# Shaping a minibinder against a CinA family protein

The starting design is a 72-residue minibinder that sits against a mostly helical patch of a CinA family protein from Haploplasma modicum. All structures and binding outcomes here are computed predictions, not measurements.

Target sequence: MKKVYNVLLNKNLTISFAESITGGYLSYSLVKNSGSSKVFMGSIISYNVFLKVSLLDVKLDLINKYGVVSEEVAISMARGLKAKINSDIQVAVTGNAGPTYEDNSDELVSYIAVLCKNQLYSYKHTYNSDRISNIKSIEKFIESKIVNILNDK

Starting binder: QRRRAYLRDESGKVANLQTSRSPKIRELRRLFYDDAEARALSFSEEGEFWVFNIRLGGEEYDLLMEKKPRSQ

Predicted structure:
């Protein structure tokens, strides 16, 4: 998240994360930059399904219908995060990294939602490596998307 | 593609949330799909199910939701 840190600092913007599979890795990747307190408000690590419901107000029917690894749940996580941590940008991620998968999918996948100035961006990212490499791949993908959003006005 | 889901009442009676023909369960299903009435109070796991203790229609139930969707 070094590139994200630099752009946020230049624009005087704040960010928060709703993490699941990344376990705090997105937050760490930002916080390791000196001075991150100026741009980082905090994060919710909604790893267990109950924390998505209780902390981020993700609806039980939404999880029942789409599963926790879905675009719809990623969007709901980002909206729930905004209600709790009203930063300029909210980023939510839900996915799997292997060696197993869920939600009737043979693919290793993450769904990412970004809320920025009342604009919603939604992404699907797939990978096929080991668990640690896949989590790192998610972080790099999200960094690229946030930088593009912020530089594209 | 909804995961299988069941309601368990205080007496331990279990009904299929999605398929039961009981008038009471049909009303609870409607309230659950609206999600304005469902509020998770606690959480546990029982084998292949997530178990949410919820308030639905003014009463408490255990919602048993399959962790994985059916393959068919």
């Amino acid at each position: 998240m070094k590139k994200v840190y630099n752009v946020l600092l230049n624009k005087n913007l704040t960010i928060s994360f709703a993490e699941s599979i990344t376990g705090g890795y997105l937050s760490y990747s930002l916080v390791k930059n000196s001075g991150s307190s100026k741009v980082f408000m905090g994060s919710i690590i909604s790893y267990n399904v109950f924390l998505k419901v209780s902390l981020l107000d993700v609806k039980l029917d939404l999880i029942n219908k789409y599963g926790v690894v879905s675009e719809e749940v990623a969007i709901s996580m980002a909206r729930g995060l905004k209600a709790k941590i009203n930063s300029d940008i909210q980023v939510a991620v839900t996915g799997n990294a292997g060696p197993t998968y869920e939600d009737n999918s043979d693919e290793l996948v993450s769904y990412i939602a970004v809320l920025c100035k009342n604009q919603l961006y939604s992404y699907k990212h797939t990978y096929n490596s080991d668990r640690i490499s896949n989590i790192k791949s998610i972080e790099k993908f999200i960094e690229s998307k946030i930088v593009n959003i912020l530089n594209d006005k | 593609q909804r995961r299988r889901a069941y309601l368990r009442d205080e007496s331990g009676k279990v009904a299929n949330l999605q398929t039961s023909r009981s008038p009471k369960i049909r009303e609870l299903r409607r309230l659950f799909y609206d999600d304005a009435e469902a509020r998770a109070l606690s959480f546990s796991e029982e084998g292949e199910f997530w178990v949410f203790n919820i308030r639905l229609g003014g009463e408490e139930y255990d919602l048993l939701m399959e962790k994985k969707p059916r393959s068919q």

The binder's strands lay Phe43, Trp50, Phe52 and Leu63 over a hydrophobic surface formed by target Val49, Phe50, Leu60 and Val68. From the binder's helix, Phe32 rests on target Leu60, Asp61 and Asn64, while binder Arg2, Arg3 and Gln18 hydrogen-bond to that same asparagine. Every substitution below is in the binder.

## The strands and the helix

Trial 1 combines Ala5Ser and Phe43Leu, and the result is a large predicted loss in binding. Binder Phe43 covers target Asn48, Val49 and Phe50, whereas Ala5 only grazes target Asn64. The variant cannot be placed reliably. Leucine may cover the patch less well than a ring, but the two substitutions cannot be separated.

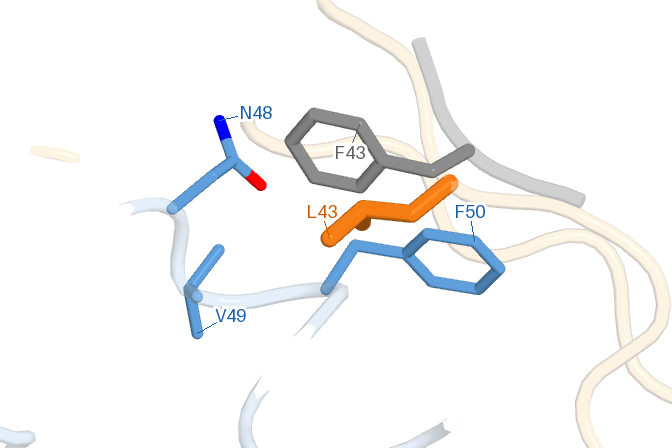
Phe43Leu is overlaid on the earlier pose by target Asn48, Val49 and Phe50, with the old side chain gray, the new orange and the target blue. Only one of the repeated predictions is pictured each time, with dashes for its possible hydrogen bonds; the description keeps to bonds found in a majority of the models.

Following Lys13Glu and Ala36Gly in trial 2, the complex is predicted to be more stable, and both are kept. Position 13 makes no lasting contact either way, while Gly36 now brushes target Lys59 and Asp61. Binder Tyr33 gains packing and a hydrogen bond with target Asn64, as Arg2 loses its packing there and its salt bridge to target Asp61. A more flexible loop may let the helix settle differently, though neither substitution is tested alone.

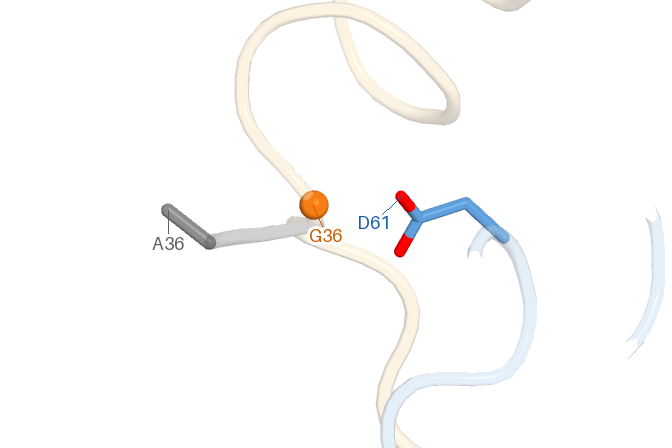
Ala36Gly appears near target Asp61, with the old binder overlaid on the new pose.

With Phe32Arg and Leu41Phe in trial 3, the binder's modelled hold loosens sharply. Arg32 gives up the ring's packing against target Leu60 and Asp61 and forms no steady salt bridge in return. Binder Tyr33 also loses its hydrogen bond. Position 41 only skims target Phe50 before and after, so suspicion falls mainly on the helix.

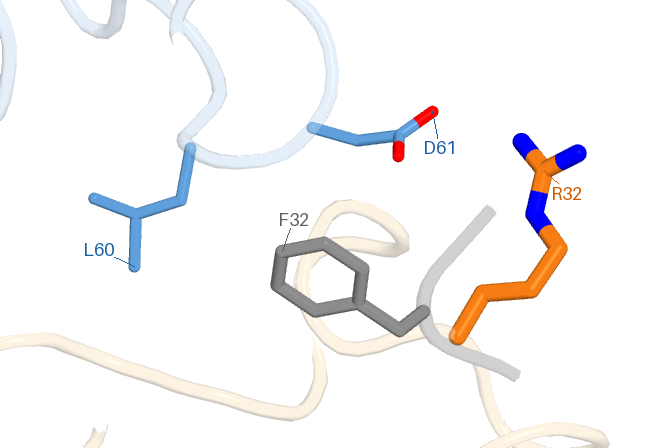
Phe32Arg is shown with target Leu60 and Asp61.

Carrying Ala5His and Met65Ile in trial 4, the binder is predicted to interact far more weakly than the best design so far. Binder Met65 lies against target Ile63 and Asn64, and Ala5 is close to the latter. A branched isoleucine or a bulky histidine could crowd this area, but there is no dependable pose to check.

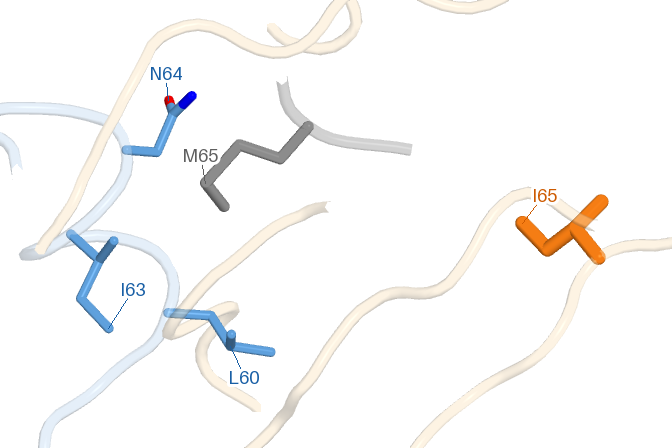
Met65Ile is overlaid on the earlier pose by target Leu60, Ile63 and Asn64.

Trial 5 examines Tyr33Phe with Phe52Ala, and computed binding falls steeply. No trustworthy pose emerges. Phenylalanine lacks the hydroxyl that Tyr33 can offer target Asn64, and alanine is too small to span target Val49, Phe50 and Leu60 as Phe52 does. Either loss could matter.

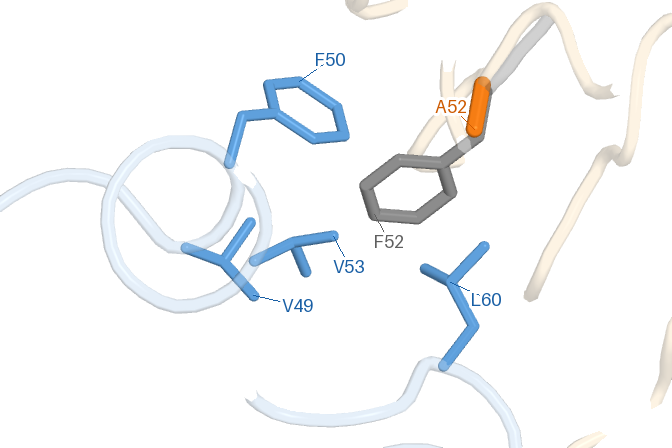
Phe52Ala is shown with target Val49, Phe50, Val53 and Leu60.

Following Asn16Asp in trial 6, the modelled complex is about equally stable, and Asn16 stays. Neither side chain engages the target from this strand, which probably explains why the added charge matters little.

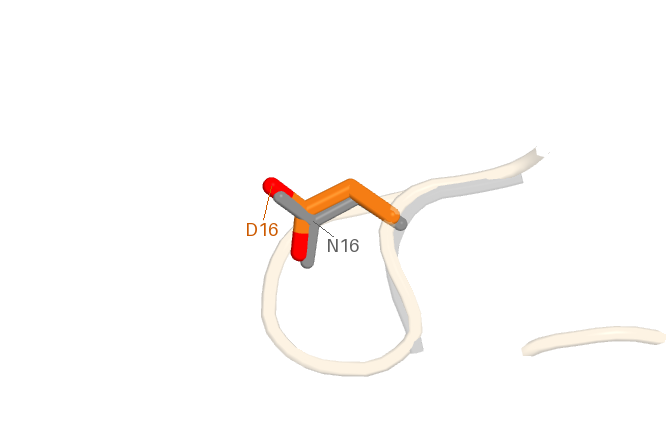
Asn16Asp is shown, with no target residue close enough to draw.

With Phe32His and Trp50Tyr in trial 7, the predicted hold loosens greatly. His32 loses contact with target Leu60 and Asp61, and Tyr50 keeps target Val49 but not Val68, which the larger tryptophan reaches. The pose shifts: binder Arg2 regains its salt bridge, but Tyr33 loses its hydrogen bond and Phe52 leaves target Phe50. The recovered charge pair apparently cannot compensate.

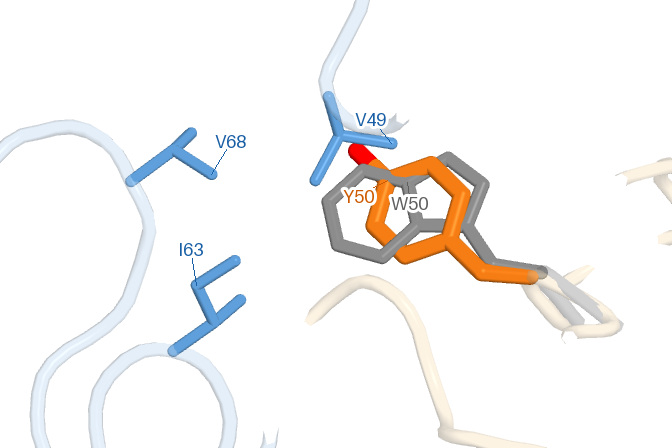
Trp50Tyr is shown with target Val49, Ile63 and Val68.

Carrying Phe32Arg and Tyr33Pro in trial 8, the binder has a far weaker predicted interaction. The original rings together cover target Leu60, Asp61 and Asn64, and the variant finds no convincing placement. Proline, lacking a backbone NH, may also distort the helix.

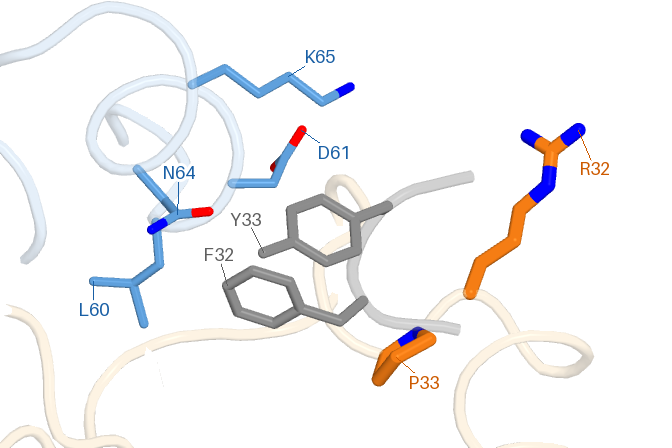
Phe32Arg and Tyr33Pro are overlaid on the earlier pose by target Leu60, Asp61, Asn64 and Lys65.

## Around target Asn64 and Lys65

Trial 9 examines Arg2Leu with Glu10Arg, and the result is a predicted gain in binding, so both carry forward. Arg2 places a positive charge near target Lys65, whereas Leu2 packs against that lysine and Asn64. Position 10 has no steady contact in either form. Relief of charge repulsion is a plausible reason, although Arg2Leu is not tested alone.

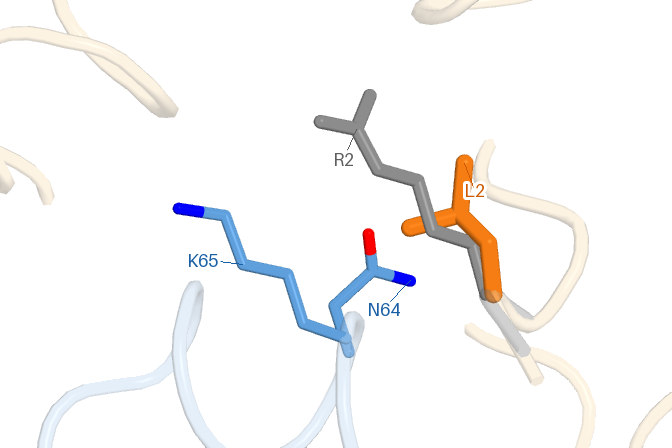
Arg2Leu is shown with target Asn64 and Lys65.

Following Gln18Asn and Phe32Trp in trial 10, the computed complex is much less stable. Trp32 still rests on target Leu60 and Asp61, but binder Tyr33 loses both its packing and its hydrogen bond with target Asn64. The shorter Asn18 also loses a light touch there. The larger ring may keep its own contacts while displacing its neighbour.

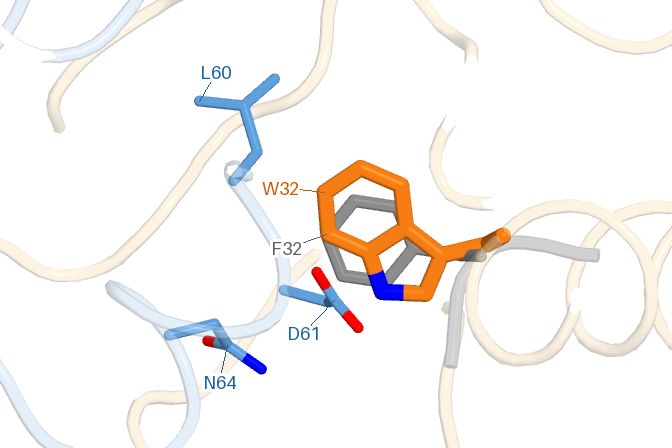
Phe32Trp is shown with target Leu60, Asp61 and Asn64.

With Gln1Tyr and Leu2Phe in trial 11, the predicted hold loosens. Tyr1 leans on target Lys65, while Phe2 moves its packing to target Tyr66 and Gly67 and forms backbone hydrogen bonds with Asn64 and Lys65. Binder Gln18 gains a hydrogen bond too. However, Trp50 leaves target Val68 and Met65 leaves target Ile63, so the gains at the terminus may come at a cost elsewhere.

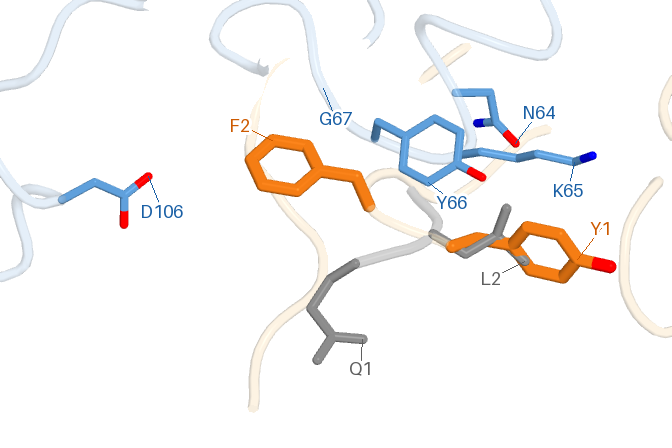
Gln1Tyr and Leu2Phe are shown with target Asn64, Lys65, Tyr66, Gly67 and Asp106.

Carrying Arg3His in trial 12, the binder forms a stronger predicted interaction than the best design so far, and the substitution is kept. His3 retains the backbone hydrogen bonds to target Asn64 and adds packing against it. Binder Leu2 gains backbone bonds to target Asn64 and Lys65 and shifts its packing from Lys65 to Tyr66, while binder Met65 leaves target Ile63. The compact ring may seat the terminus more closely. Similar backbone bonds appear in trial 11, so they alone do not ensure a gain.

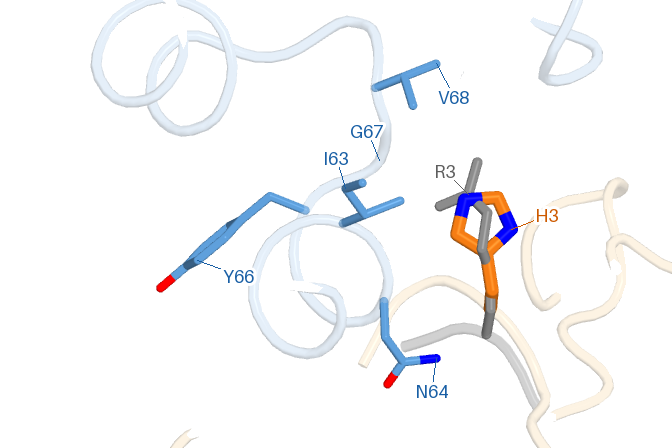
Arg3His is shown with target Ile63, Asn64, Tyr66, Gly67 and Val68.

Trial 13 examines Leu2Tyr, and predicted binding is roughly level, so Leu2 stays. Tyr2 keeps the backbone bonds and the contact with target Tyr66, and also reaches Gly67. Binder Gln1 and Tyr33 pick up contacts as well, yet these additions bring no clear benefit.

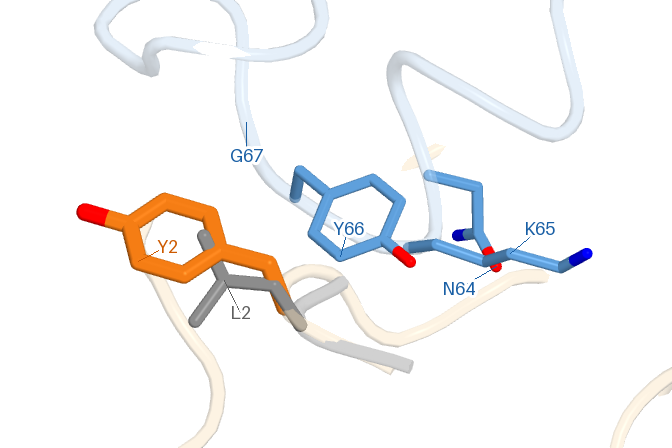
Leu2Tyr is shown with target Asn64, Lys65, Tyr66 and Gly67.

## Rings facing the target helices

Following Tyr33Asn and Phe43Asn in trial 14, the complex is predicted to be far less stable. Tyr33 lies on target Asn64 and Lys65, and Phe43 on target Asn48, Val49 and Phe50. Small polar amides probably cannot replace those broad surfaces, though the variant's pose is too uncertain to inspect.

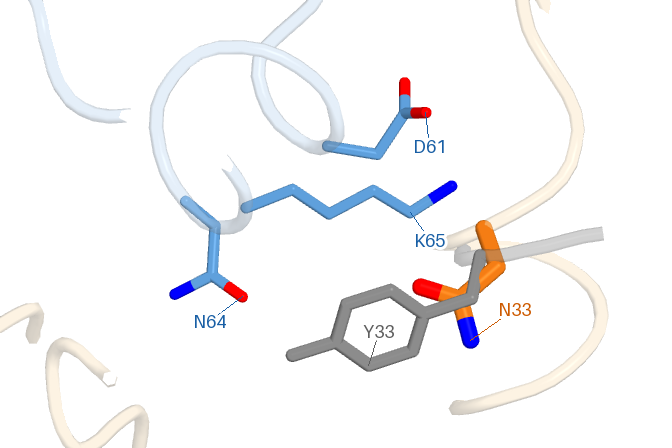
Tyr33Asn is overlaid on the earlier pose by target Asp61, Asn64 and Lys65.

With Gly36Trp and Phe52Met in trial 15, the expected hold loosens drastically, leaving no reliable pose. Tryptophan may crowd the loop beside target Lys59 and Asp61, and flexible methionine may fit target Val49, Phe50 and Leu60 less well than a rigid ring. Their shares of the loss are unknown.

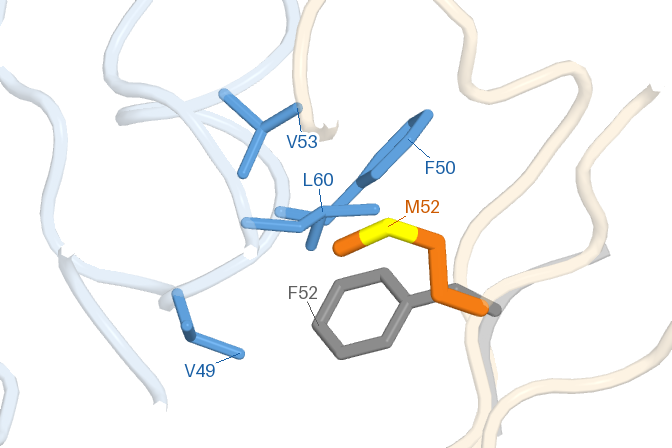
Phe52Met is overlaid on the earlier pose by target Val49, Phe50, Val53 and Leu60.

Carrying Phe43Ile alone in trial 16, the binder has a much weaker predicted interaction. Ile43 still meets target Phe50 but loses Asn48 and Val49. Hydrophobicity therefore seems insufficient here without the ring's reach and flat shape, which also fits the leucine and asparagine variants.

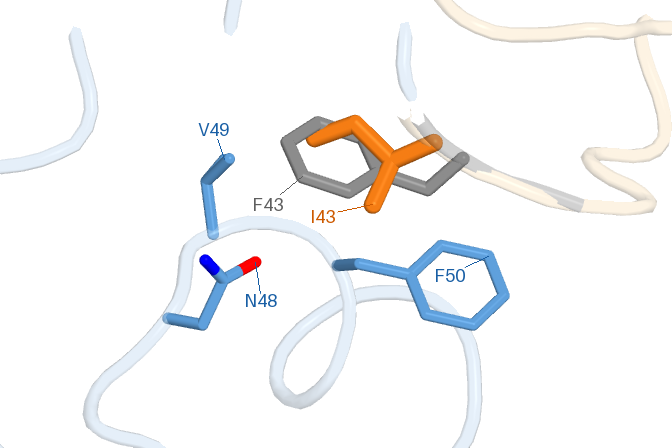
Phe43Ile is shown with target Asn48, Val49 and Phe50.

## What the interface asks of a binder

The best design overall comes from trial 12. It carries Arg2Leu, Arg3His, Glu10Arg, Lys13Glu and Ala36Gly, has a confidently modelled interface, and is predicted to bind far better than the start.

Final binder: QLHRAYLRDRSGEVANLQTSRSPKIRELRRLFYDDGEARALSFSEEGEFWVFNIRLGGEEYDLLMEKKPRSQ

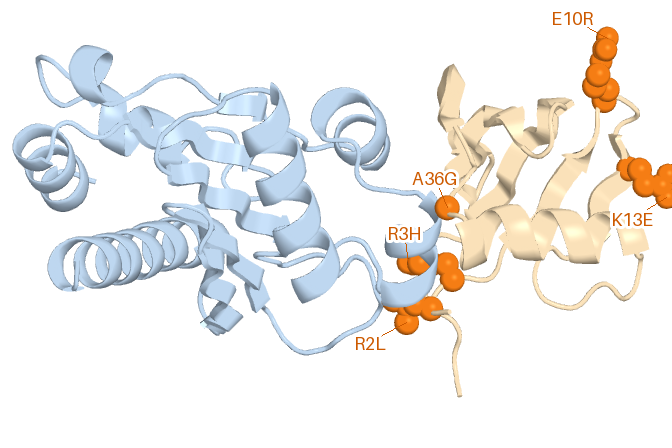
The final complex shows the target in pale blue and the binder in pale orange, with side chains that differ from the start as orange spheres.

The predictions favor aromatic cover over target Val49, Phe50 and Leu60, supplied by binder Phe32, Phe43, Trp50 and Phe52, with Leu63 alongside. The case is clearest for Phe43, since the other rings are changed only in paired substitutions.

They also favor surrounding target Asn64 with hydrogen bonds and packing, through binder His3, Gln18, Tyr33, Met65 and the backbone of position 2. At position 2, uncharged leucine and tyrosine serve about equally, and glycine appears to suit position 36.

The predictions argue against shrinking the central rings, making them polar or putting proline in the helix. More tentatively, they discourage positive charge beside target Lys65 and extra bulk at binder positions 32 and 36. An added contact is worth judging together with whatever it displaces.